Substitutions in a nanobody against an archaeal prefoldin subunit

The surface covered by the binder lay on two helical stretches of prefoldin subunit beta from Euryarchaeota. One offered glutamines mixed with aliphatic side chains, and the other added lysine and arginine to a similar mixture. The binder was a 124-residue nanobody that reached this surface through its CDR1 and CDR3 loops. All structures and changes in binding described here came from computation, and none was measured.

Target sequence: MPENIQQELMQFQQLQSQYQIIVSQLQSLKLEINETEAALAELSKTENPVVYKSIGSILVKSEKADMLDDLNKKKESISIRITTIEKQEDRVKKKLEEMQKNLQKALGGQPASS

Starting nanobody: QVQLVESGGGLVQAGGSLRLSCAASRRIFIVDAMAWFRQAPGKEREFVAKIEWKDGSTTYGDSVKGRFTISRDNAEYLVYLQMDSLKPEDTAVYYCAAGFGADDPESEDEYLYWGQGTQVTVSS

Backbone model:
Amino acid sequence: MPENIQQELMQFQQLQSQYQIIVSQLQSLKLEINETEAALAELSKTENPVVYKSIGSILVKSEKADMLDDLNKKKESISIRITTIEKQEDRVKKKLEEMQKNLQKALGGQPASS
Amino acid sequence: QVQLVESGGGLVQAGGSLRLSCAASRRIFIVDAMAWFRQAPGKEREFVAKIEWKDGSTTYGDSVKGRFTISRDNAEYLVYLQMDSLKPEDTAVYYCAAGFGADDPESEDEYLYWGQGTQVTVSS
Repeated sequence: MPENIQQELMQFQQLQSQYQIIVSQLQSLKLEINETEAALAELSKTENPVVYKSIGSILVKSEKADMLDDLNKKKESISIRITTIEKQEDRVKKKLEEMQKNLQKALGGQPASS
Repeated sequence: QVQLVESGGGLVQAGGSLRLSCAASRRIFIVDAMAWFRQAPGKEREFVAKIEWKDGSTTYGDSVKGRFTISRDNAEYLVYLQMDSLKPEDTAVYYCAAGFGADDPESEDEYLYWGQGTQVTVSS
């Protein structure tokens, strides 16, 4: 196998591993924003100006208004990060598709191996 | 976890020089580009410089062109920022970034990996 083809295959496999991590990170952030949105929805149902924040195993008295502000800021931060990672995920996906196409041409199709 | 770690920041007099370094963790295997951004107090984060990994081509923000030089160590995903003729306006936290870039180096969404920053303070 030509040296430049071996190097390209190694880079493809490395980028595939990176892609899996990117997808996992994106999935984790989407879960976190869903949890933040659910918390905002529940907090909006109460009219009590005092609420309780869980910090480890302890509940801490908090103002509803401060909690709403904190959760909205968290939601915005996570949303921006999701947008960034989605763009990068798409670029890595397209790069992997291009590398795969080039490797298939160079190898004359994919031989079966056991 | 992927980490970029900046170093070389500090206090310097106007007209002086500093060299920043950025090292990637072993978890970053492939990126297209590495870059420097900075954020001055009360301002938005600003693009400083980018280097393309494959061909070594560079891009600079207008405010630093001619004074700053980005370079790399080919063997180690290491990036340097040589900062000469420093001005008080260059005072900022400097961030290293890396990603799968395209034609818009100034956009933060071209960069997936970010360091925590190093402080540069230029006294008058």

Residues were numbered sequentially along each chain, without an antibody numbering scheme. In the starting model, binder I30 in CDR1 rested against target Q11 and L15, and binder D32 formed a salt bridge with target K95. In CDR3, F100 lay among target L15, Q88, R91, V92 and K95, while D109, E110 and L112 made further contacts. Each mutant was built from the reference, meaning the best design up to that point, and compared with it. All substitutions were in the binder.

The G101Q/E110Q/L112H mutant was predicted to perform far worse than the starting reference. Binder E110 had formed salt bridges with target K87 and R91, L112 had rested against target I22 and Q88, and G101 had grazed target R91. The mutant could not be placed reliably, so its contacts were unknown. Removing a complementary charge and making an aliphatic contact polar were both plausible costs.

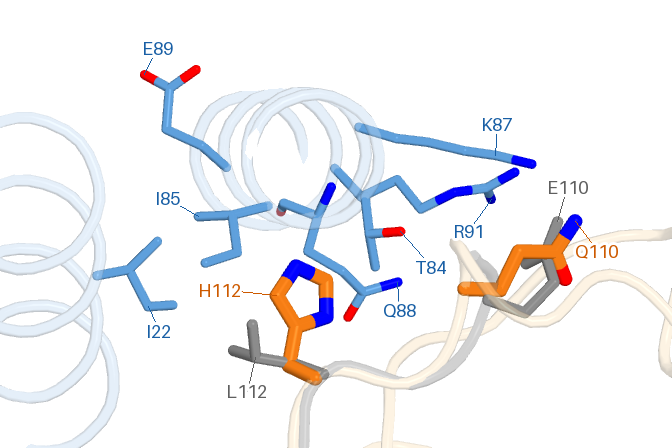
L112H and E110Q laid onto the earlier pose near target I22, K87, Q88 and R91, with old side chains gray, new ones orange and target residues blue. Each close-up shows one of several predicted models, with close polar atoms joined by dashes; only those that persist from model to model count as bonds in the text.

Against the reference, S107E/E108N/L112F likely lost on binding by a wide margin, and its position on the target was uncertain. Binder S107 and E108 had made no lasting contact. The rigid phenylalanine ring may have fitted poorly where leucine met target I22 and Q88, although the other substitutions could have disturbed CDR3.

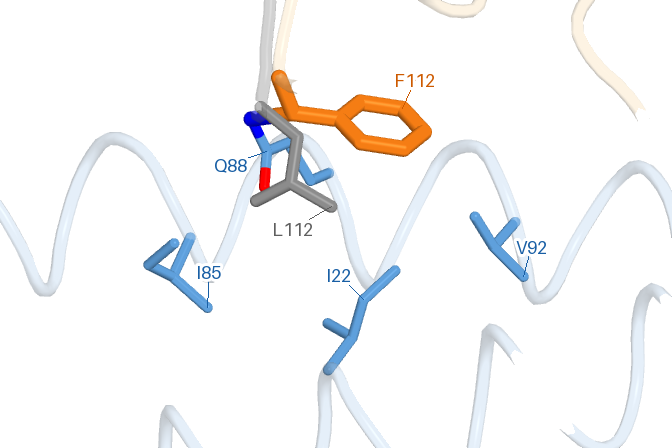
L112F with target I22, I85, Q88 and V92.

Binding was evaluated for F29Q/I30N/G99H, which hurt it badly in the prediction. Binder I30 had touched target Q11 and L15 and hydrogen-bonded through its backbone to target Q18, whereas F29 and G99 had only brushed the surface. No dependable model emerged. Asparagine would have offered the target leucine less nonpolar surface, and histidine added considerable bulk beside binder F100.

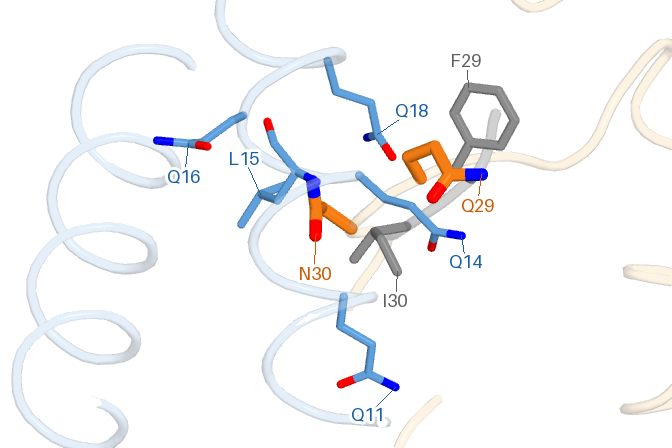
I30N and F29Q laid onto the earlier pose near target Q11, Q14, L15 and Q18.

For I30L/D32Y, predicted affinity fell steeply, and the binding geometry was unresolved. Leucine kept binder position 30 nonpolar but changed its branching, while tyrosine removed the charge that had paired binder D32 with target K95. Either shape or charge could have been responsible.

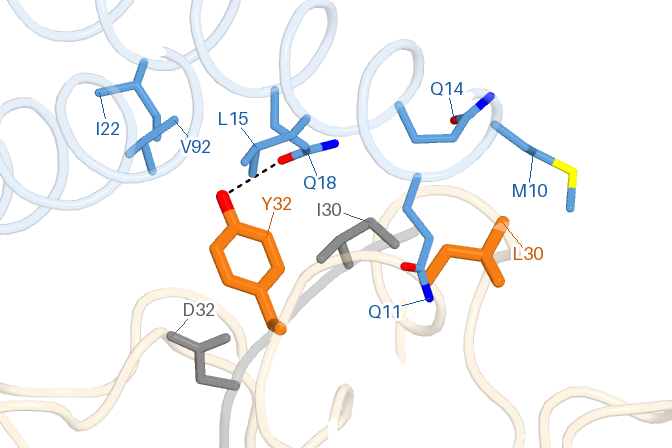
I30L and D32Y with target residues including Q11, L15, Q18 and V92.

The F29Y/S107T/L112M mutant lost much of its predicted affinity and had no trustworthy placement. Of the replaced binder residues, only L112 had made substantial contact, with target I22 and Q88. Histidine, phenylalanine and methionine at this position had now all accompanied large losses, suggesting a preference for leucine's shape, though none was tried alone.

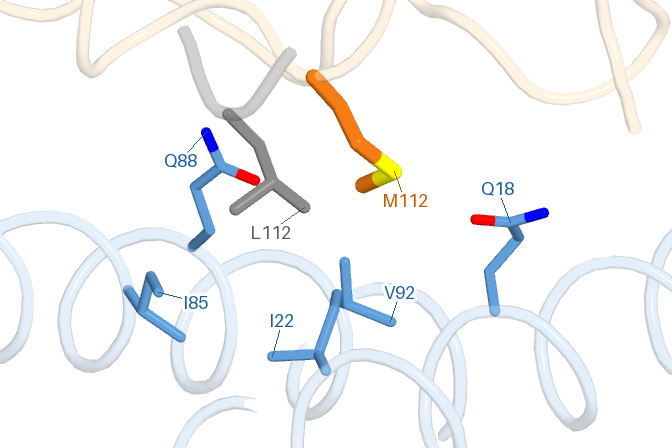
L112M with target Q18, I22, I85, Q88 and V92.

The G99A/P105A mutant was predicted to perform better than the reference and replaced it. Binder A99 only grazed target Q88, as glycine had, and position 105 stayed out of contact. Elsewhere, the backbones of binder I28 and G101 gained hydrogen bonds to target Q14 and Q88, respectively, and binder D109 reached target I80. Binder E110 lost its salt bridge to target R91. Since alanine restricts a backbone more than glycine and less than proline, the benefit may have come from a resettling of CDR3.

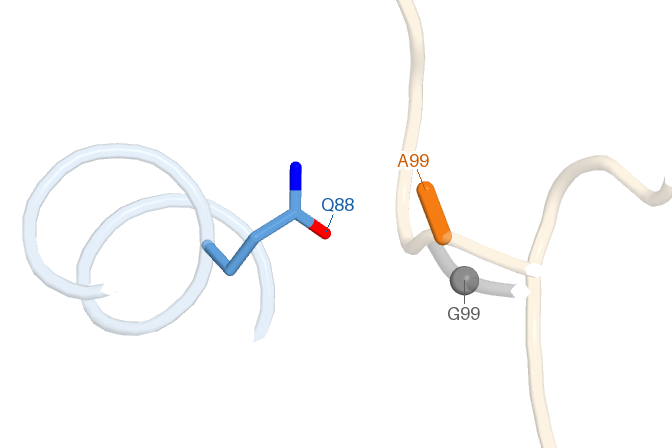
G99A beside target Q88.

Against this new reference, F29S/F100H/E110Q likely lost on binding. Binder H100 kept the backbone hydrogen bond to target Q88 and contact with Q88 and V92, but gave up L15 and R91. Binder Q110 kept its backbone bond but lacked the salt bridge to target K87. Binder S29 remained marginal, while I28 and I30 lost their backbone bonds to target Q14 and Q18. The smaller, more polar ring and the missing charge probably suited this surface less well.

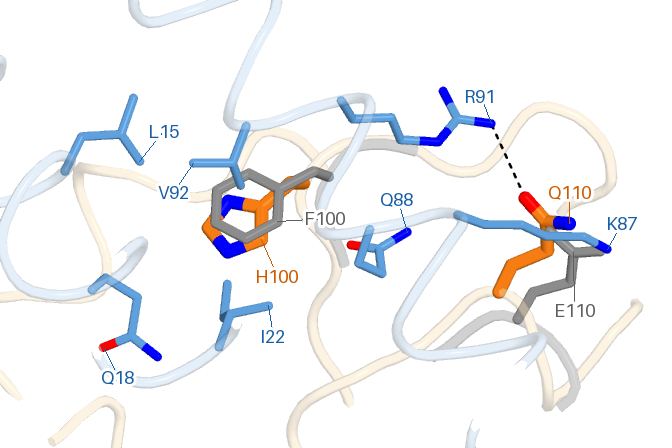
F100H and E110Q with target residues including L15, K87, Q88, R91 and V92.

Binding was evaluated for R26T/I28T/D109N, which helped in the prediction and became the reference. Binder I28 had touched target M10 and Q14, with a backbone bond to Q14. Threonine gave up M10 but still touched and hydrogen-bonded to Q14, a reasonable partner for a small polar residue. Binder T26 lost arginine's faint contact with Q14, and N109 kept aspartate's contact with target I80 and backbone bond to T84. The backbones of binder Y111 and L112 gained bonds to target R81, perhaps outweighing the contact lost between binder I30 and target K95.

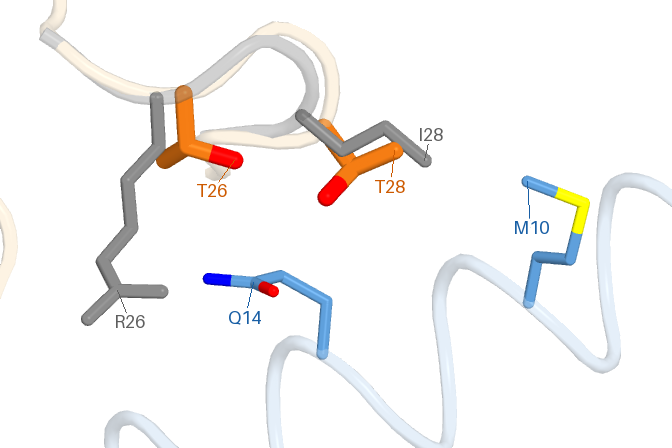
I28T and R26T with target M10 and Q14.

For T26N/R27I/N109S, predicted affinity fell relative to the reference. Binder N26 only skimmed target Q14, and position 27 made no contact in either form. Binder S109 retained the backbone bond to target T84 but no longer touched I80, and binder Y111 lost its bond to target R81. Serine may have been too short to support this part of the loop.

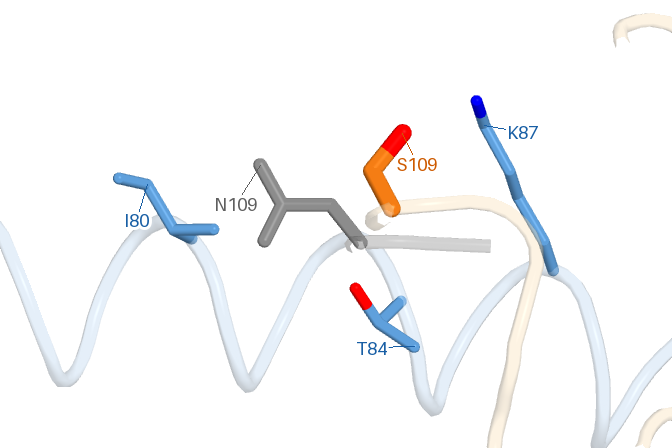
N109S with target I80, T84 and K87.

The F29H/I30Q/D32Q mutant showed a large loss of predicted affinity. Binder Q30 hydrogen-bonded to target Q11 and touched K95, but abandoned isoleucine's contacts with Q14, L15 and Q18. Binder Q32 lost the salt bridge to target K95, and H29 left the surface. In CDR3, backbone bonds to target T84 and R81 also disappeared. The new polar contact apparently could not replace the nonpolar fit and charge pair.

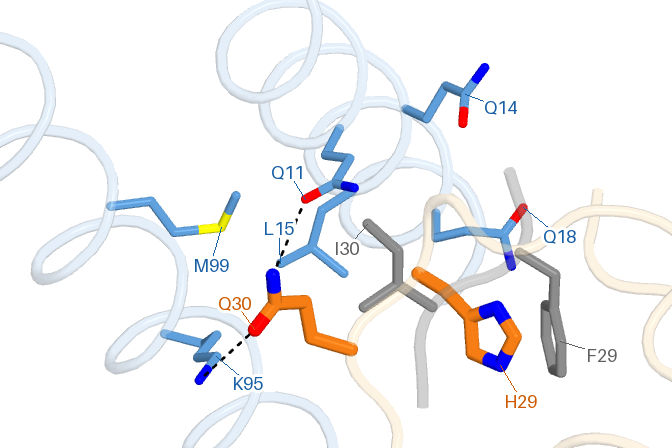
I30Q and F29H with target residues including Q11, L15, Q18 and K95.

The T26R/T28I/N109G mutant was predicted to perform worse than the reference. It restored two starting residues, with binder R26 grazing target Q14 and S17, and I28 touching Q14 and bonding to it through the backbone. Binder G109, like serine before it, kept the bond to target T84 but lost I80, and binder L112 lost its bond to target R81. This supported the inference that position 109 needed enough side chain to reach I80.

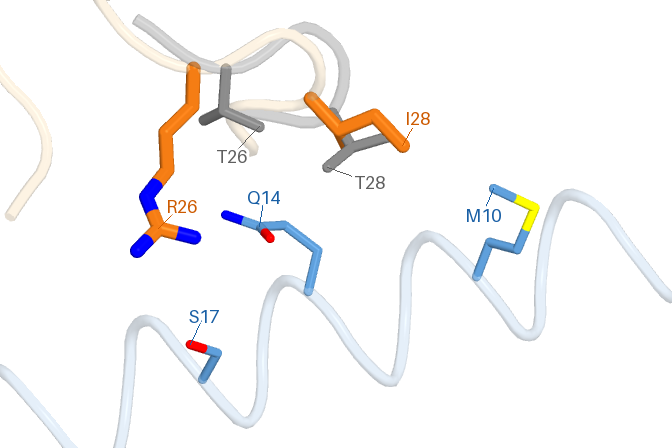
T28I and T26R with target M10, Q14 and S17.

Against the reference, I30Q/G101M/A102E likely lost heavily on binding. Binder Q30 made only glancing contacts where isoleucine had been well seated. Binder G101 had formed backbone bonds to target Q88 and R91, which methionine merely brushed, and E102 made no lasting contact despite the nearby arginine. Binder D32 gained a salt bridge to target R91 as D103 lost one, and binder L112 lost its bond to target R81. A side chain at 101 may have prevented the close approach that glycine allowed.

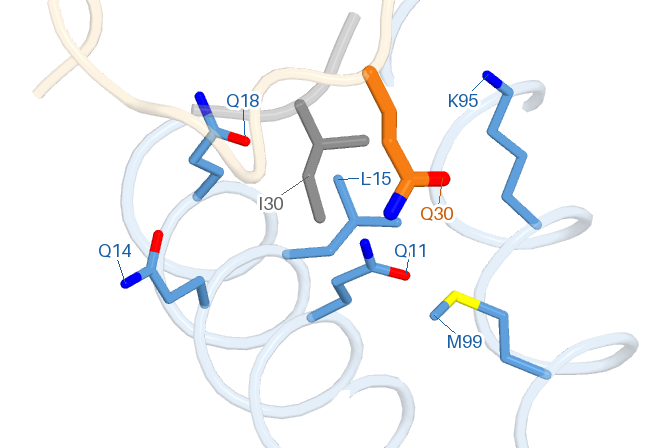
I30Q with target residues including Q11, Q14, L15 and Q18.

Binding was evaluated for F100T/A102L, which was predicted to hurt it severely and gave no credible arrangement of the complex. Binder F100 had lain against target L15 and V92, bridging the two helices, while A102 had just reached target R91. Threonine was probably too small to span that space, and leucine may have crowded the loop.

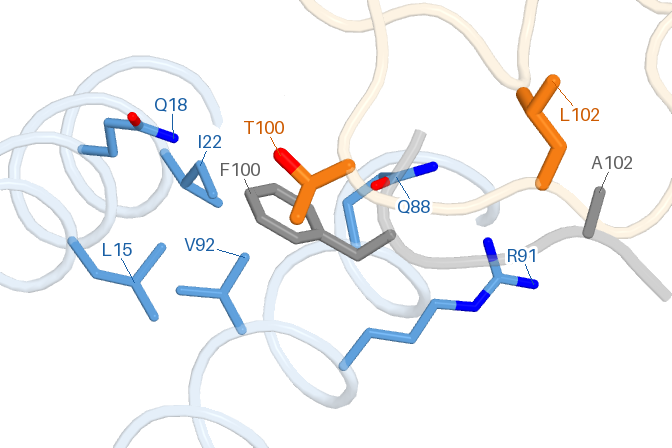
F100T and A102L with target residues including L15, Q88, R91 and V92.

For A99V/F100L/Y113R, predicted affinity fell sharply, with no reliable placement. Binder A99 had lightly touched target Q88, and Y113 had skimmed target Q18 and I22. Leucine kept position 100 nonpolar but lacked the broad ring that had met target L15 and V92. That fitted the histidine and threonine results, though extra bulk at 99 or the charge at 113 could also have contributed.

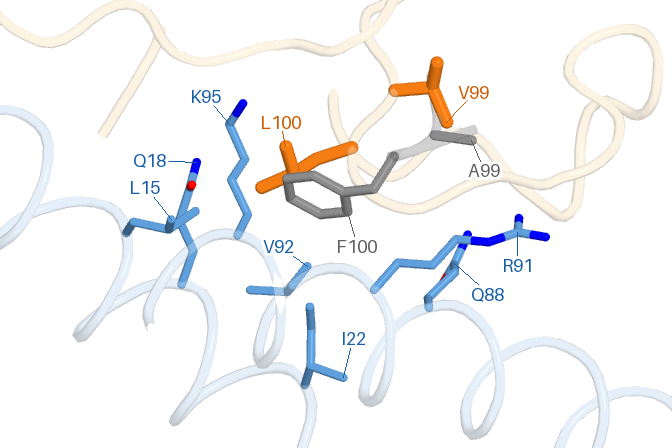
F100L and A99V with target residues including L15, Q88, V92 and K95.

The T26R/G101W mutant lost a great deal of predicted affinity, and its contacts could not be established. Binder T26 had been out of contact, and arginine there had been compatible with earlier references. Tryptophan was therefore the likelier cause, since it put a bulky ring where the backbone of binder G101 had bonded to target Q88 and R91.

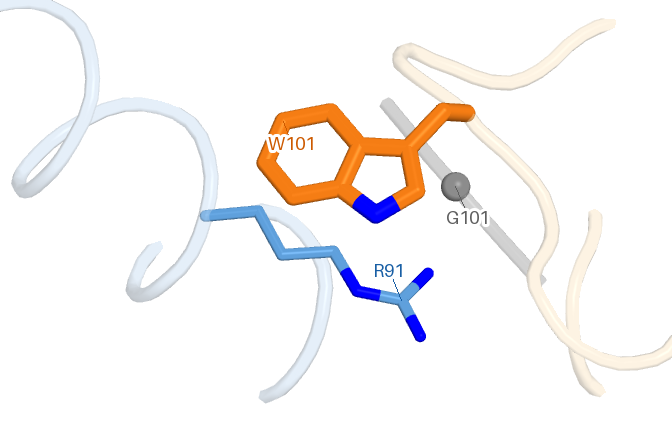
G101W beside target R91.

The D32Y/Y111D mutant was predicted to perform far worse than the reference and could not be positioned with confidence. Tyrosine again removed the binder's salt bridge to target K95. Binder Y111 had bonded to target R81 through its backbone, which aspartate could in principle also do, so the old contacts did not show whether that substitution added to the loss.

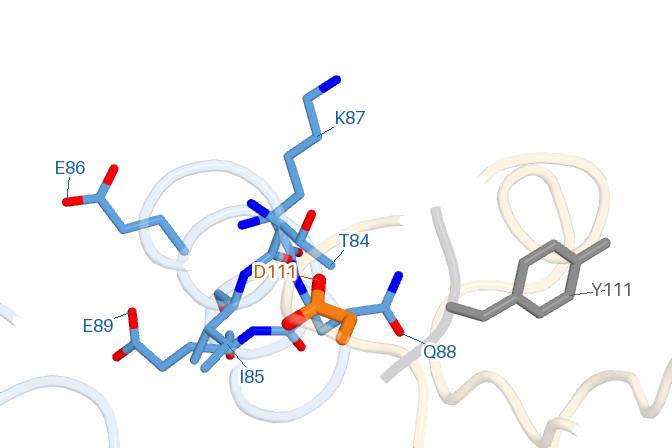
Y111D laid onto the earlier pose near target T84, I85, E86, K87, Q88 and E89.

Against the reference, G101A/D103N likely lost on binding by a large amount, and the model of the complex was unreliable. Binder D103 had formed a salt bridge with target R91, which neutral asparagine could not reproduce. Even a methyl group at binder position 101 may have disturbed the backbone facing target Q88 and R91, but the two effects could not be separated.

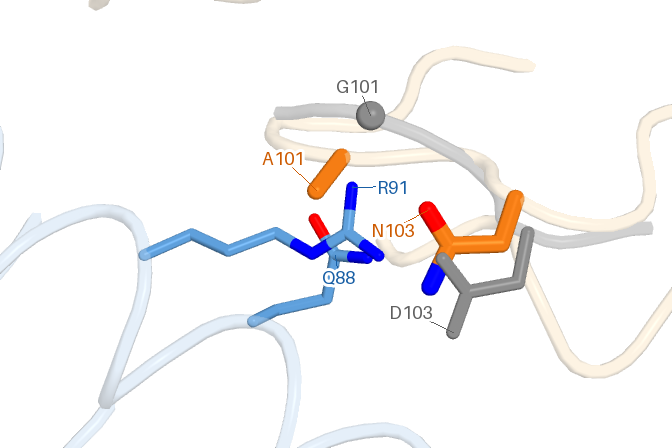
G101A and D103N laid onto the earlier pose near target Q88 and R91.

Binding was evaluated for A33I/A102G/Y111L, which was predicted to help and became the reference. Binder position 33 stayed out of contact, G102 lost alanine's slight touch on target R91, and L111 kept tyrosine's backbone bond to target R81. The backbone of binder F100 gained a bond to target R91, while binder G101 and E110 lost their bonds to target Q88 and D103 lost its salt bridge. These contacts did not explain the gain, which may have reflected loop shape.

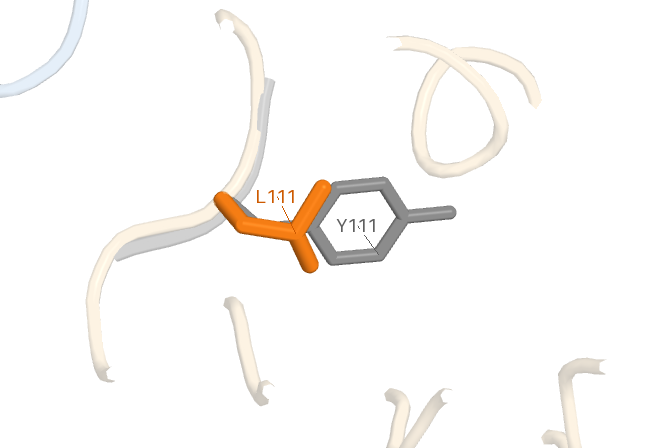
Y111L, with no target residue close enough to be drawn.

That mutant was the best design overall, carrying R26T/I28T/A33I/G99A/A102G/P105A/D109N/Y111L. It was predicted to bind far better than the start, with moderate confidence in the modelled interface.

Final nanobody: QVQLVESGGGLVQAGGSLRLSCAASTRTFIVDIMAWFRQAPGKEREFVAKIEWKDGSTTYGDSVKGRFTISRDNAEYLVYLQMDSLKPEDTAVYYCAAAFGGDDAESENELLYWGQGTQVTVSS

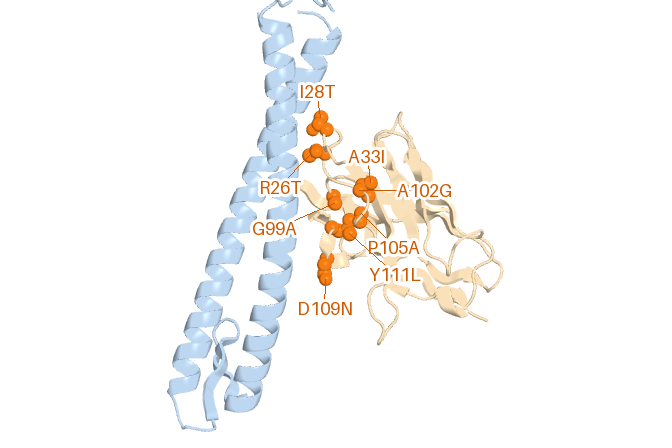
The final complex, with the target pale blue, the binder pale orange and side chains that differ from the start as orange spheres.

The predictions favored keeping a nonpolar core, with binder I30 against target Q11, Q14 and L15, the ring of F100 between target L15 and V92, and L112 against target I22 and Q88. They also favored acidic partners for the target's basic residues. In the final model, binder D32 paired with K95, E110 with K87 and D104 with R91. At the edges, binder T28 and Y113 hydrogen-bonded to target Q14 and Q18, N109 reached target I80, and the CDR3 backbone bonded to target R81, T84, Q88 and R91.

The computed results argued against reshaping the core side chains or making them polar, neutralizing the contacting acids, shortening position 109, or replacing G101. Small residues at 99 and 102 appeared to suit the loop. Because every mutant combined substitutions, these preferences remained inferences, but the predictions consistently favored preserving the central side chains and adjusting the loop residues around them.